# Editing a minibinder against prefoldin subunit 6

The target is prefoldin subunit 6 from *Chloropicon*.

Target sequence: MATTAAKAIKAQIDKETESYRQLQQDVQKNHTARLRFTQQLSESKMVLQELDLLDDEAVVYKLVGPALIRQDLVEAKANVDKRMDFMKKESDRLDSSLKSLENKQLQAQQAVQSLNQKLQKFAPKQPEA

Starting binder: MSKEEKAEKFLKRLIEYLASRGGNPEFTEEQEKLREEIAKMILNSNVKVFIFDPDEDDEDGIVIFVFADKELSPKAKELAELIAELIRLAQ

A model of the two together, with the target as the first chain:
Amino acid sequence: MATTAAKAIKAQIDKETESYRQLQQDVQKNHTARLRFTQQLSESKMVLQELDLLDDEAVVYKLVGPALIRQDLVEAKANVDKRMDFMKKESDRLDSSLKSLENKQLQAQQAVQSLNQKLQKFAPKQPEA
Amino acid sequence: MSKEEKAEKFLKRLIEYLASRGGNPEFTEEQEKLREEIAKMILNSNVKVFIFDPDEDDEDGIVIFVFADKELSPKAKELAELIAELIRLAQ
Repeated sequence: MATTAAKAIKAQIDKETESYRQLQQDVQKNHTARLRFTQQLSESKMVLQELDLLDDEAVVYKLVGPALIRQDLVEAKANVDKRMDFMKKESDRLDSSLKSLENKQLQAQQAVQSLNQKLQKFAPKQPEA
Repeated sequence: MSKEEKAEKFLKRLIEYLASRGGNPEFTEEQEKLREEIAKMILNSNVKVFIFDPDEDDEDGIVIFVFADKELSPKAKELAELIAELIRLAQ
């Protein structure tokens, strides 16, 4: 019975440790994505500022793959605004997700610590250094 | 950021995008000449280039703006056509 309980605790520690590792990967992916959207948003804001300085006769070419499309200035500004809104929304979503992921990481770390303390109570060997 | 750093960043990102789409990772001599000509035009003119990442609402993938004041319109069109040709050759 004590050996069966110790095995169950070890299995749960392994499960929580793997959960922590997966969450750590998700946090890193989140950080990378947030950095990309933040950089793109900043650059898009500069582009919009540059477009605002141009007169009505300014030319904008939009490339979608190899397809060349001429846009007027109003359409170009609207396209930049739409993309900036998307980047803001994705950045906000990633911020909320990061907070949730970090809370889950903390919970998994605390669970492992608690399970290790329980395991020590069942160890008939020399469990401590 | 210097014009040289902006040109290098733009081309690096364009090339990475093309490679991610299954393009040949090694450019031919023709493709390298186009890359050099595009870089030269970005450095020597006031024509601006910008790459947008795809969004969920845009099924077209990466989007590039090439823009300038009216008097630079022929150069802006030429730069856009060079970029379009590089993309076409890398597919």

All structures and binding outcomes here are predictions from modeled complexes, not measurements.

## 1. Ala80→Leu

Variant Ala80→Leu behaved in the model as a severely compromised binder. Ala80, on the binder's third helix, had nestled against target Tyr61 and Leu68. With leucine, no reliable complex emerged, suggesting that this spot has room only for a small side chain.

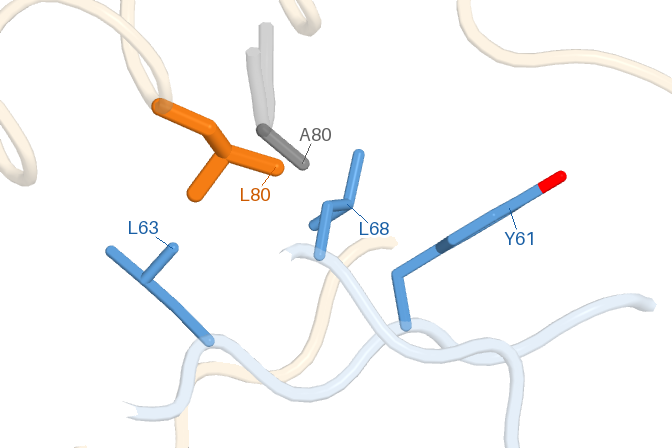
Ala80→Leu beside target Tyr61, Leu63 and Leu68, with the old side chain gray, the new one orange and target residues blue. Here and below, any dashes link polar atoms that lie close in one sampled model; the discussion ignores those that don't recur across predictions.

## 2. Asp55→Ser

Our model estimated that Asp55→Ser left binding essentially unchanged. The aspartate, in a binder loop, had leaned on target Phe86, whereas serine only grazed target Arg83. Binder Asp53 also lost its salt bridge to target Arg36, so neither contact seemed indispensable.

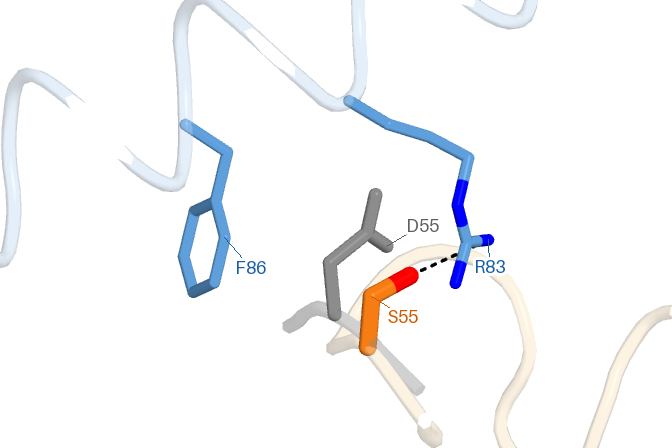
Asp55→Ser near target Arg83 and Phe86.

## 3. Phe52→Met

I'd call Phe52→Met neutral for predicted binding. On the binder's first strand, both side chains rested against target Val80 and Arg83. Flexible, nonpolar methionine could apparently fill in for the ring.

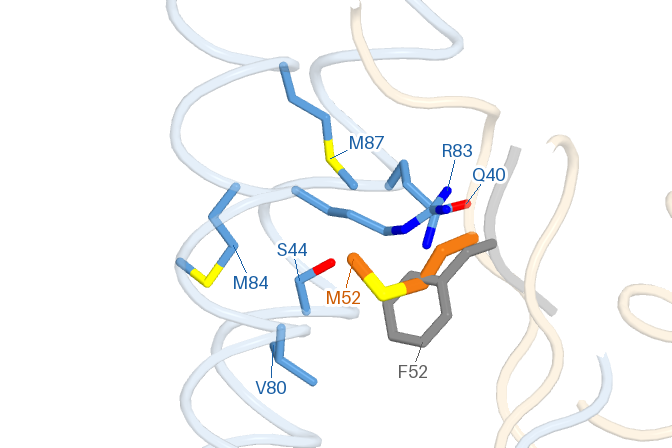
Phe52→Met among target residues including Val80 and Arg83.

## 4. Phe67→Asn

For Phe67→Asn, predicted binding was far lower. Phe67, on the binder's second strand, had covered target Val47, Glu50, Leu51 and Val60. The variant could not be docked with confidence, probably because small, polar asparagine cannot cover this largely hydrophobic patch.

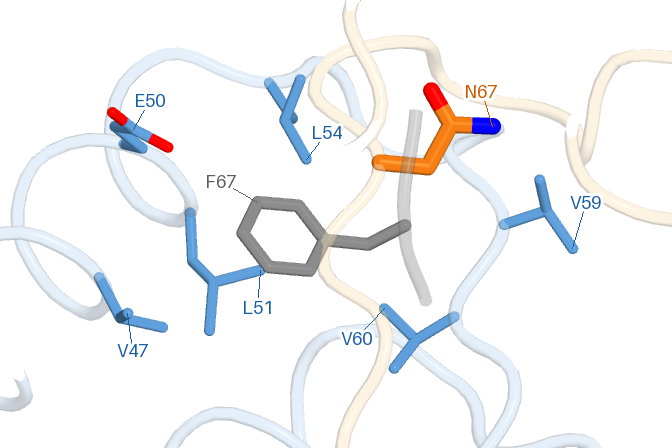
Phe67→Asn, laid onto the parent's pose, near target Val47, Glu50, Leu51 and Val60.

## 5. Arg88→Val

Variant Arg88→Val behaved as a weaker binder in the prediction. Both side chains, on the third helix, merely brushed target Pro66, so the local contacts did not explain the loss. Farther away, contacts reshuffled, and binder Lys9 and Phe50 both let go of target Glu43.

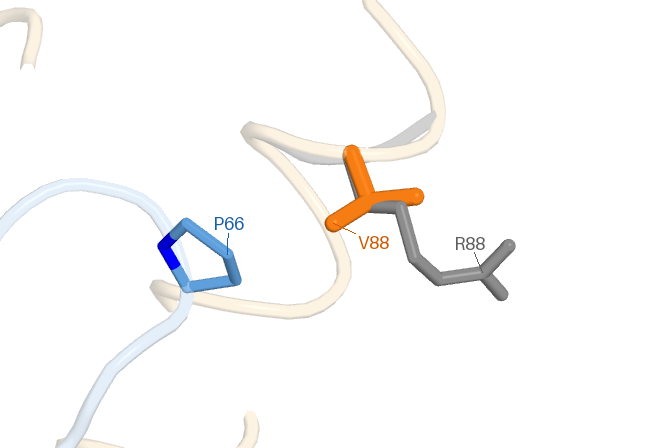
Arg88→Val near target Pro66, with the parent laid onto the new pose.

## 6. Asp60→Asn

Our model estimated that Asp60→Asn made little difference to binding. This loop position lay against target Val64 before and after. Asparagine keeps aspartate's shape without its charge, which a nonpolar neighbor presumably did not need.

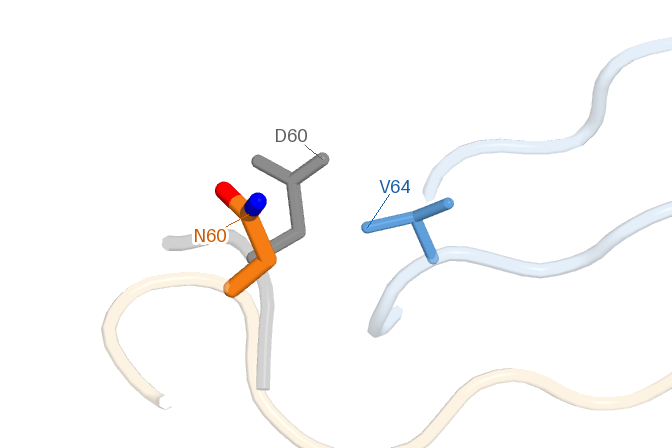
Asp60→Asn beside target Val64.

## 7. Phe52→Trp

I'd call Phe52→Trp a loser for predicted binding. Tryptophan kept the contacts with target Val80 and Arg83 and added a hydrogen bond to target Ser44. However, binder Asp53 and Asp58 lost their salt bridges to target Arg36 and Arg83, respectively. The larger ring may have disturbed the adjoining loop.

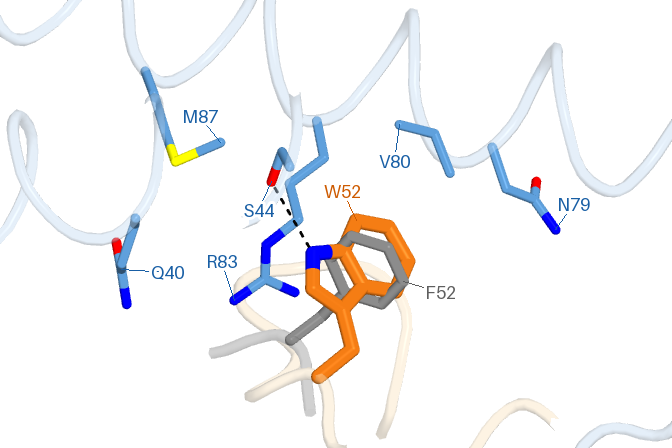
Phe52→Trp among target Ser44, Val80 and Arg83.

## 8. Phe67→Trp

For Phe67→Trp, predicted binding was higher, and the variant became the parent. Tryptophan retained target Val47, Glu50, Leu51 and Val60 and also reached Leu54. Its broader ring probably buried more of the hydrophobic patch, outweighing a lost backbone hydrogen bond between binder Ala68 and target Val59. Binder Lys48 also gained a salt bridge to target Glu50.

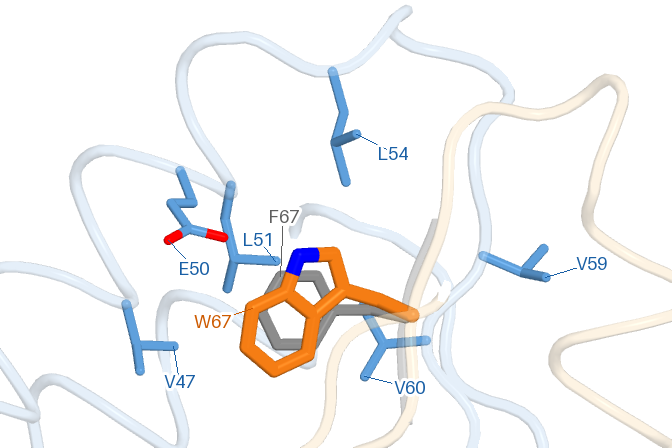
Phe67→Trp with target Val47, Glu50, Leu51, Leu54 and Val60.

## 9. Phe52→Leu

Variant Phe52→Leu behaved in the model as a poorer binder than the new parent. Leucine met target Arg83 just as phenylalanine had, but binder Ile62 lost a backbone hydrogen bond to target Gly65. Since methionine had been tolerated and tryptophan had not, shape may matter here, with branched leucine fitting less well than a flat phenyl ring or a flexible chain.

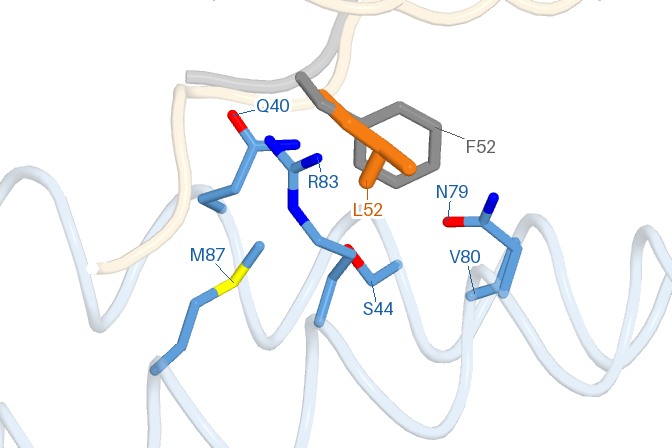
Phe52→Leu near target Val80 and Arg83.

## 10. Trp67→Tyr + Lys77→Arg

Our model estimated that Trp67→Tyr + Lys77→Arg did not appreciably change binding, so the parent stayed. Tyrosine covered the same target residues as tryptophan and hydrogen-bonded to Glu50. On the third helix, arginine lay against target Tyr61 as lysine had. The result fitted a preference for large aromatics at position 67, although the paired edits could have offset each other.

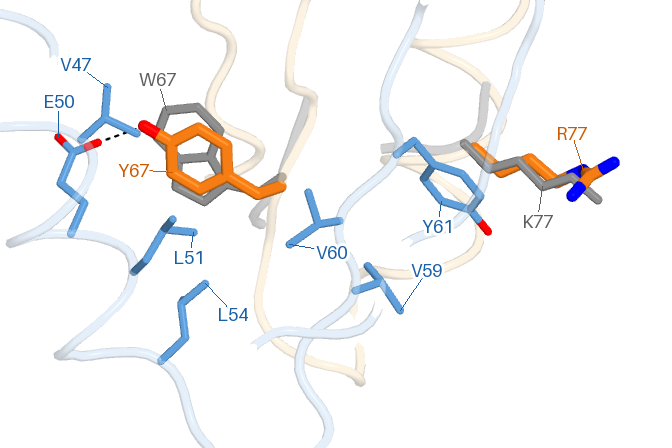
Trp67→Tyr + Lys77→Arg with target residues including Glu50, Leu54 and Tyr61.

## 11. Ala68→Phe + Ala80→Leu

I'd call Ala68→Phe + Ala80→Leu a heavy loser for predicted binding. In the parent, loop residue Ala68 had skimmed target Leu54 and Ala58, while Ala80 sat against target Tyr61. The variant yielded no trustworthy pose. Ala80→Leu had done the same alone, so the effect of Ala68→Phe remained unknown.

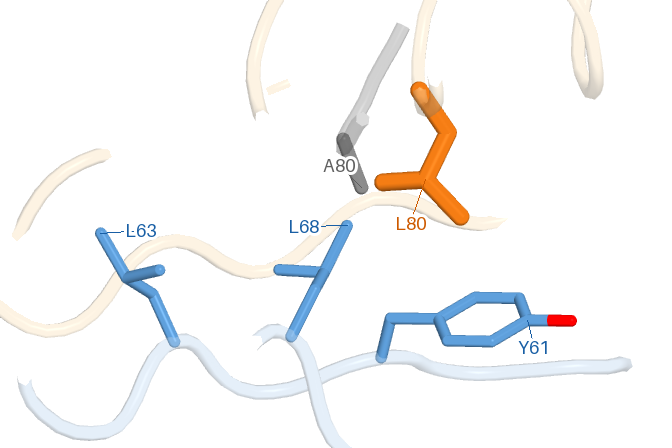
The Ala80→Leu edit beside target Tyr61, Leu63 and Leu68.

## 12. Lys9→Arg + Glu81→Ile

For Lys9→Arg + Glu81→Ile, predicted binding held steady. Arginine, on the first helix, preserved both lysine's positive charge and its salt bridge to target Glu43. On the third helix, isoleucine made only the glancing contact with target Leu68 that glutamate had, so it probably buried little extra surface.

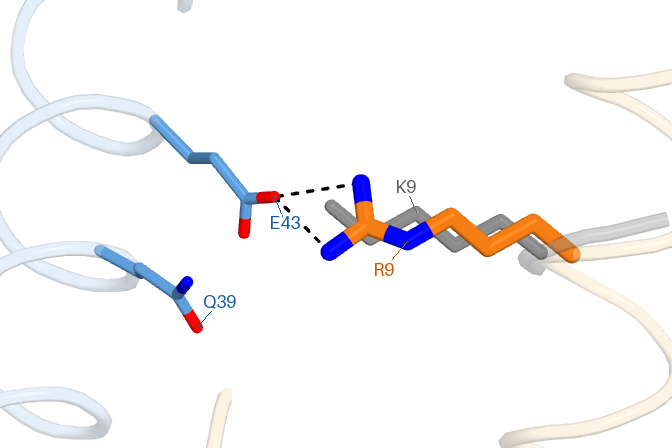
The Lys9→Arg edit near target Gln39 and Glu43.

## 13. Phe50→His + Ile64→Val

Variant Phe50→His + Ile64→Val behaved as an improved binder in the model and became the parent. On the first strand, histidine kept phenylalanine's contacts with target Glu43 and Val47. On the second, valine kept isoleucine's packing and backbone hydrogen bond with target Leu63.

A more polar ring may suit the charged glutamate, and valine, a good strand former, may fit more snugly. The largely unchanged contacts did not settle the cause, and neither edit was tried alone.

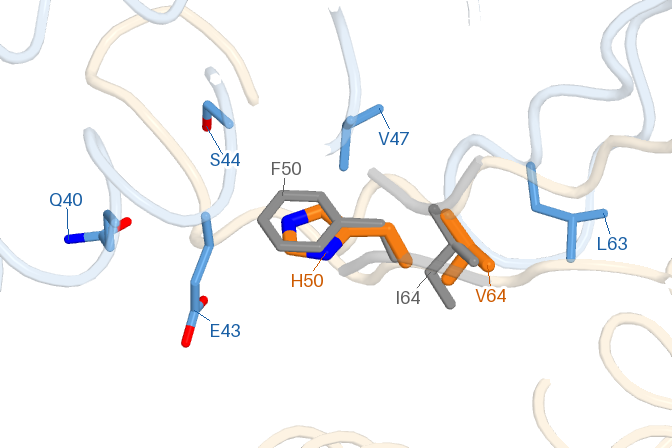
Phe50→His + Ile64→Val with target Glu43, Val47 and Leu63.

## 14. Lys9→Tyr + Ile87→Leu

Our model estimated that Lys9→Tyr + Ile87→Leu left binding about level, and neither edit was kept. Tyrosine replaced the salt bridge to target Glu43 with a hydrogen bond and packing, hinting that a charge was optional there. Leucine, on the third helix, covered target Gly65 and Pro66 as the equally sized isoleucine had.

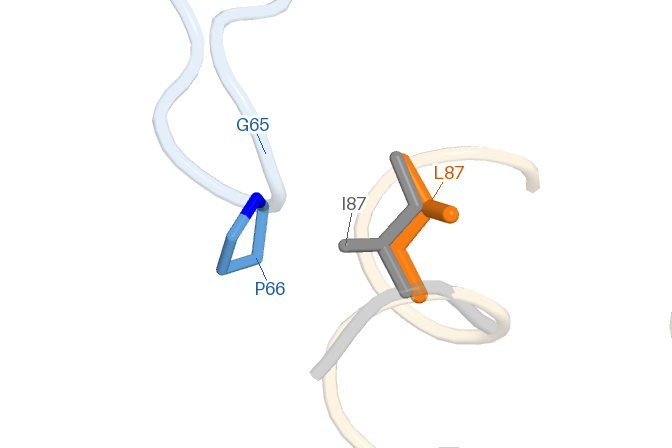
The Ile87→Leu edit beside target Gly65 and Pro66.

## 15. Glu81→Ala

I'd call Glu81→Ala neutral for predicted binding. Glutamate had only brushed target Leu68, and alanine made no lasting contact with the target. Like the earlier isoleucine variant, this suggested that position 81 contributed little.

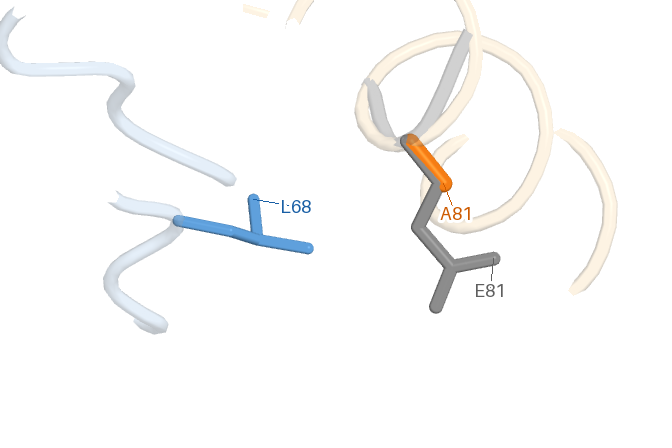
Glu81→Ala near target Leu68.

## 16. Val66→Trp

For Val66→Trp, predicted binding was much lower. Val66, on the second strand, had formed a backbone hydrogen bond with target Tyr61, whereas tryptophan only grazed target Val59 and Val60. The binder shifted, and its Val64 lost the backbone bond to target Leu63. The bulky ring probably pried the paired strands apart.

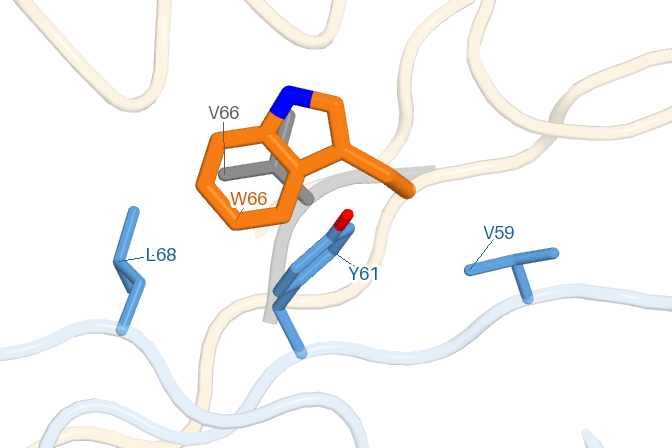
Val66→Trp near target Val59, Tyr61 and Leu68, with the parent laid onto the new pose.

## What this target wants from a binder

The best design was variant 13, carrying Phe50→His + Ile64→Val + Phe67→Trp. It was predicted to bind far better than the starting binder, with a confidently modeled interface.

Final binder: MSKEEKAEKFLKRLIEYLASRGGNPEFTEEQEKLREEIAKMILNSNVKVHIFDPDEDDEDGIVVFVWADKELSPKAKELAELIAELIRLAQ

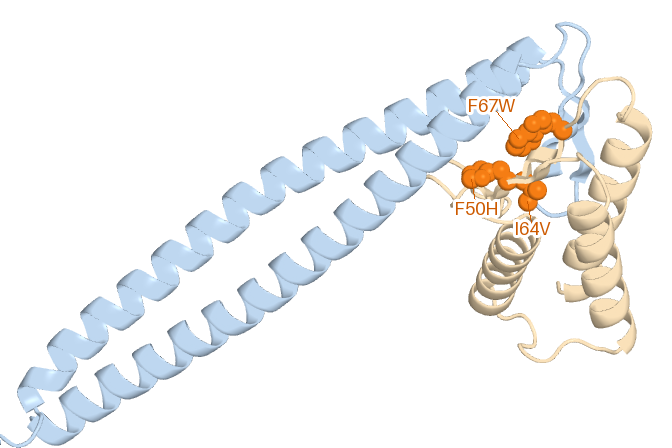
The final complex, with the target pale blue, the binder pale orange and side chains that differ from the start shown as orange spheres.

The predictions favor a binder that pairs with the target's strand, through backbone hydrogen bonds from binder Ile62, Val64 and Val66 to target Gly65, Leu63 and Tyr61, respectively. Alongside this pairing, they favor a large aromatic at binder position 67, with tryptophan best supported, over target Val47, Leu51, Leu54 and Val60. Binder Phe65, never edited, covered a neighboring surface that included target Ala76 and Val80.

They also favor small alanine at binder position 80 against target Tyr61, phenylalanine or methionine at 52 beside target Arg83, and His50 together with Val64. Binder positions 9, 55, 60, 77, 81 and 87 tolerated the replacements tried, some only as paired edits.

The modeled outcomes argue against added bulk at binder positions 66 and 80, a small polar residue at 67, tryptophan or leucine at 52 and, for unclear reasons, valine at 88.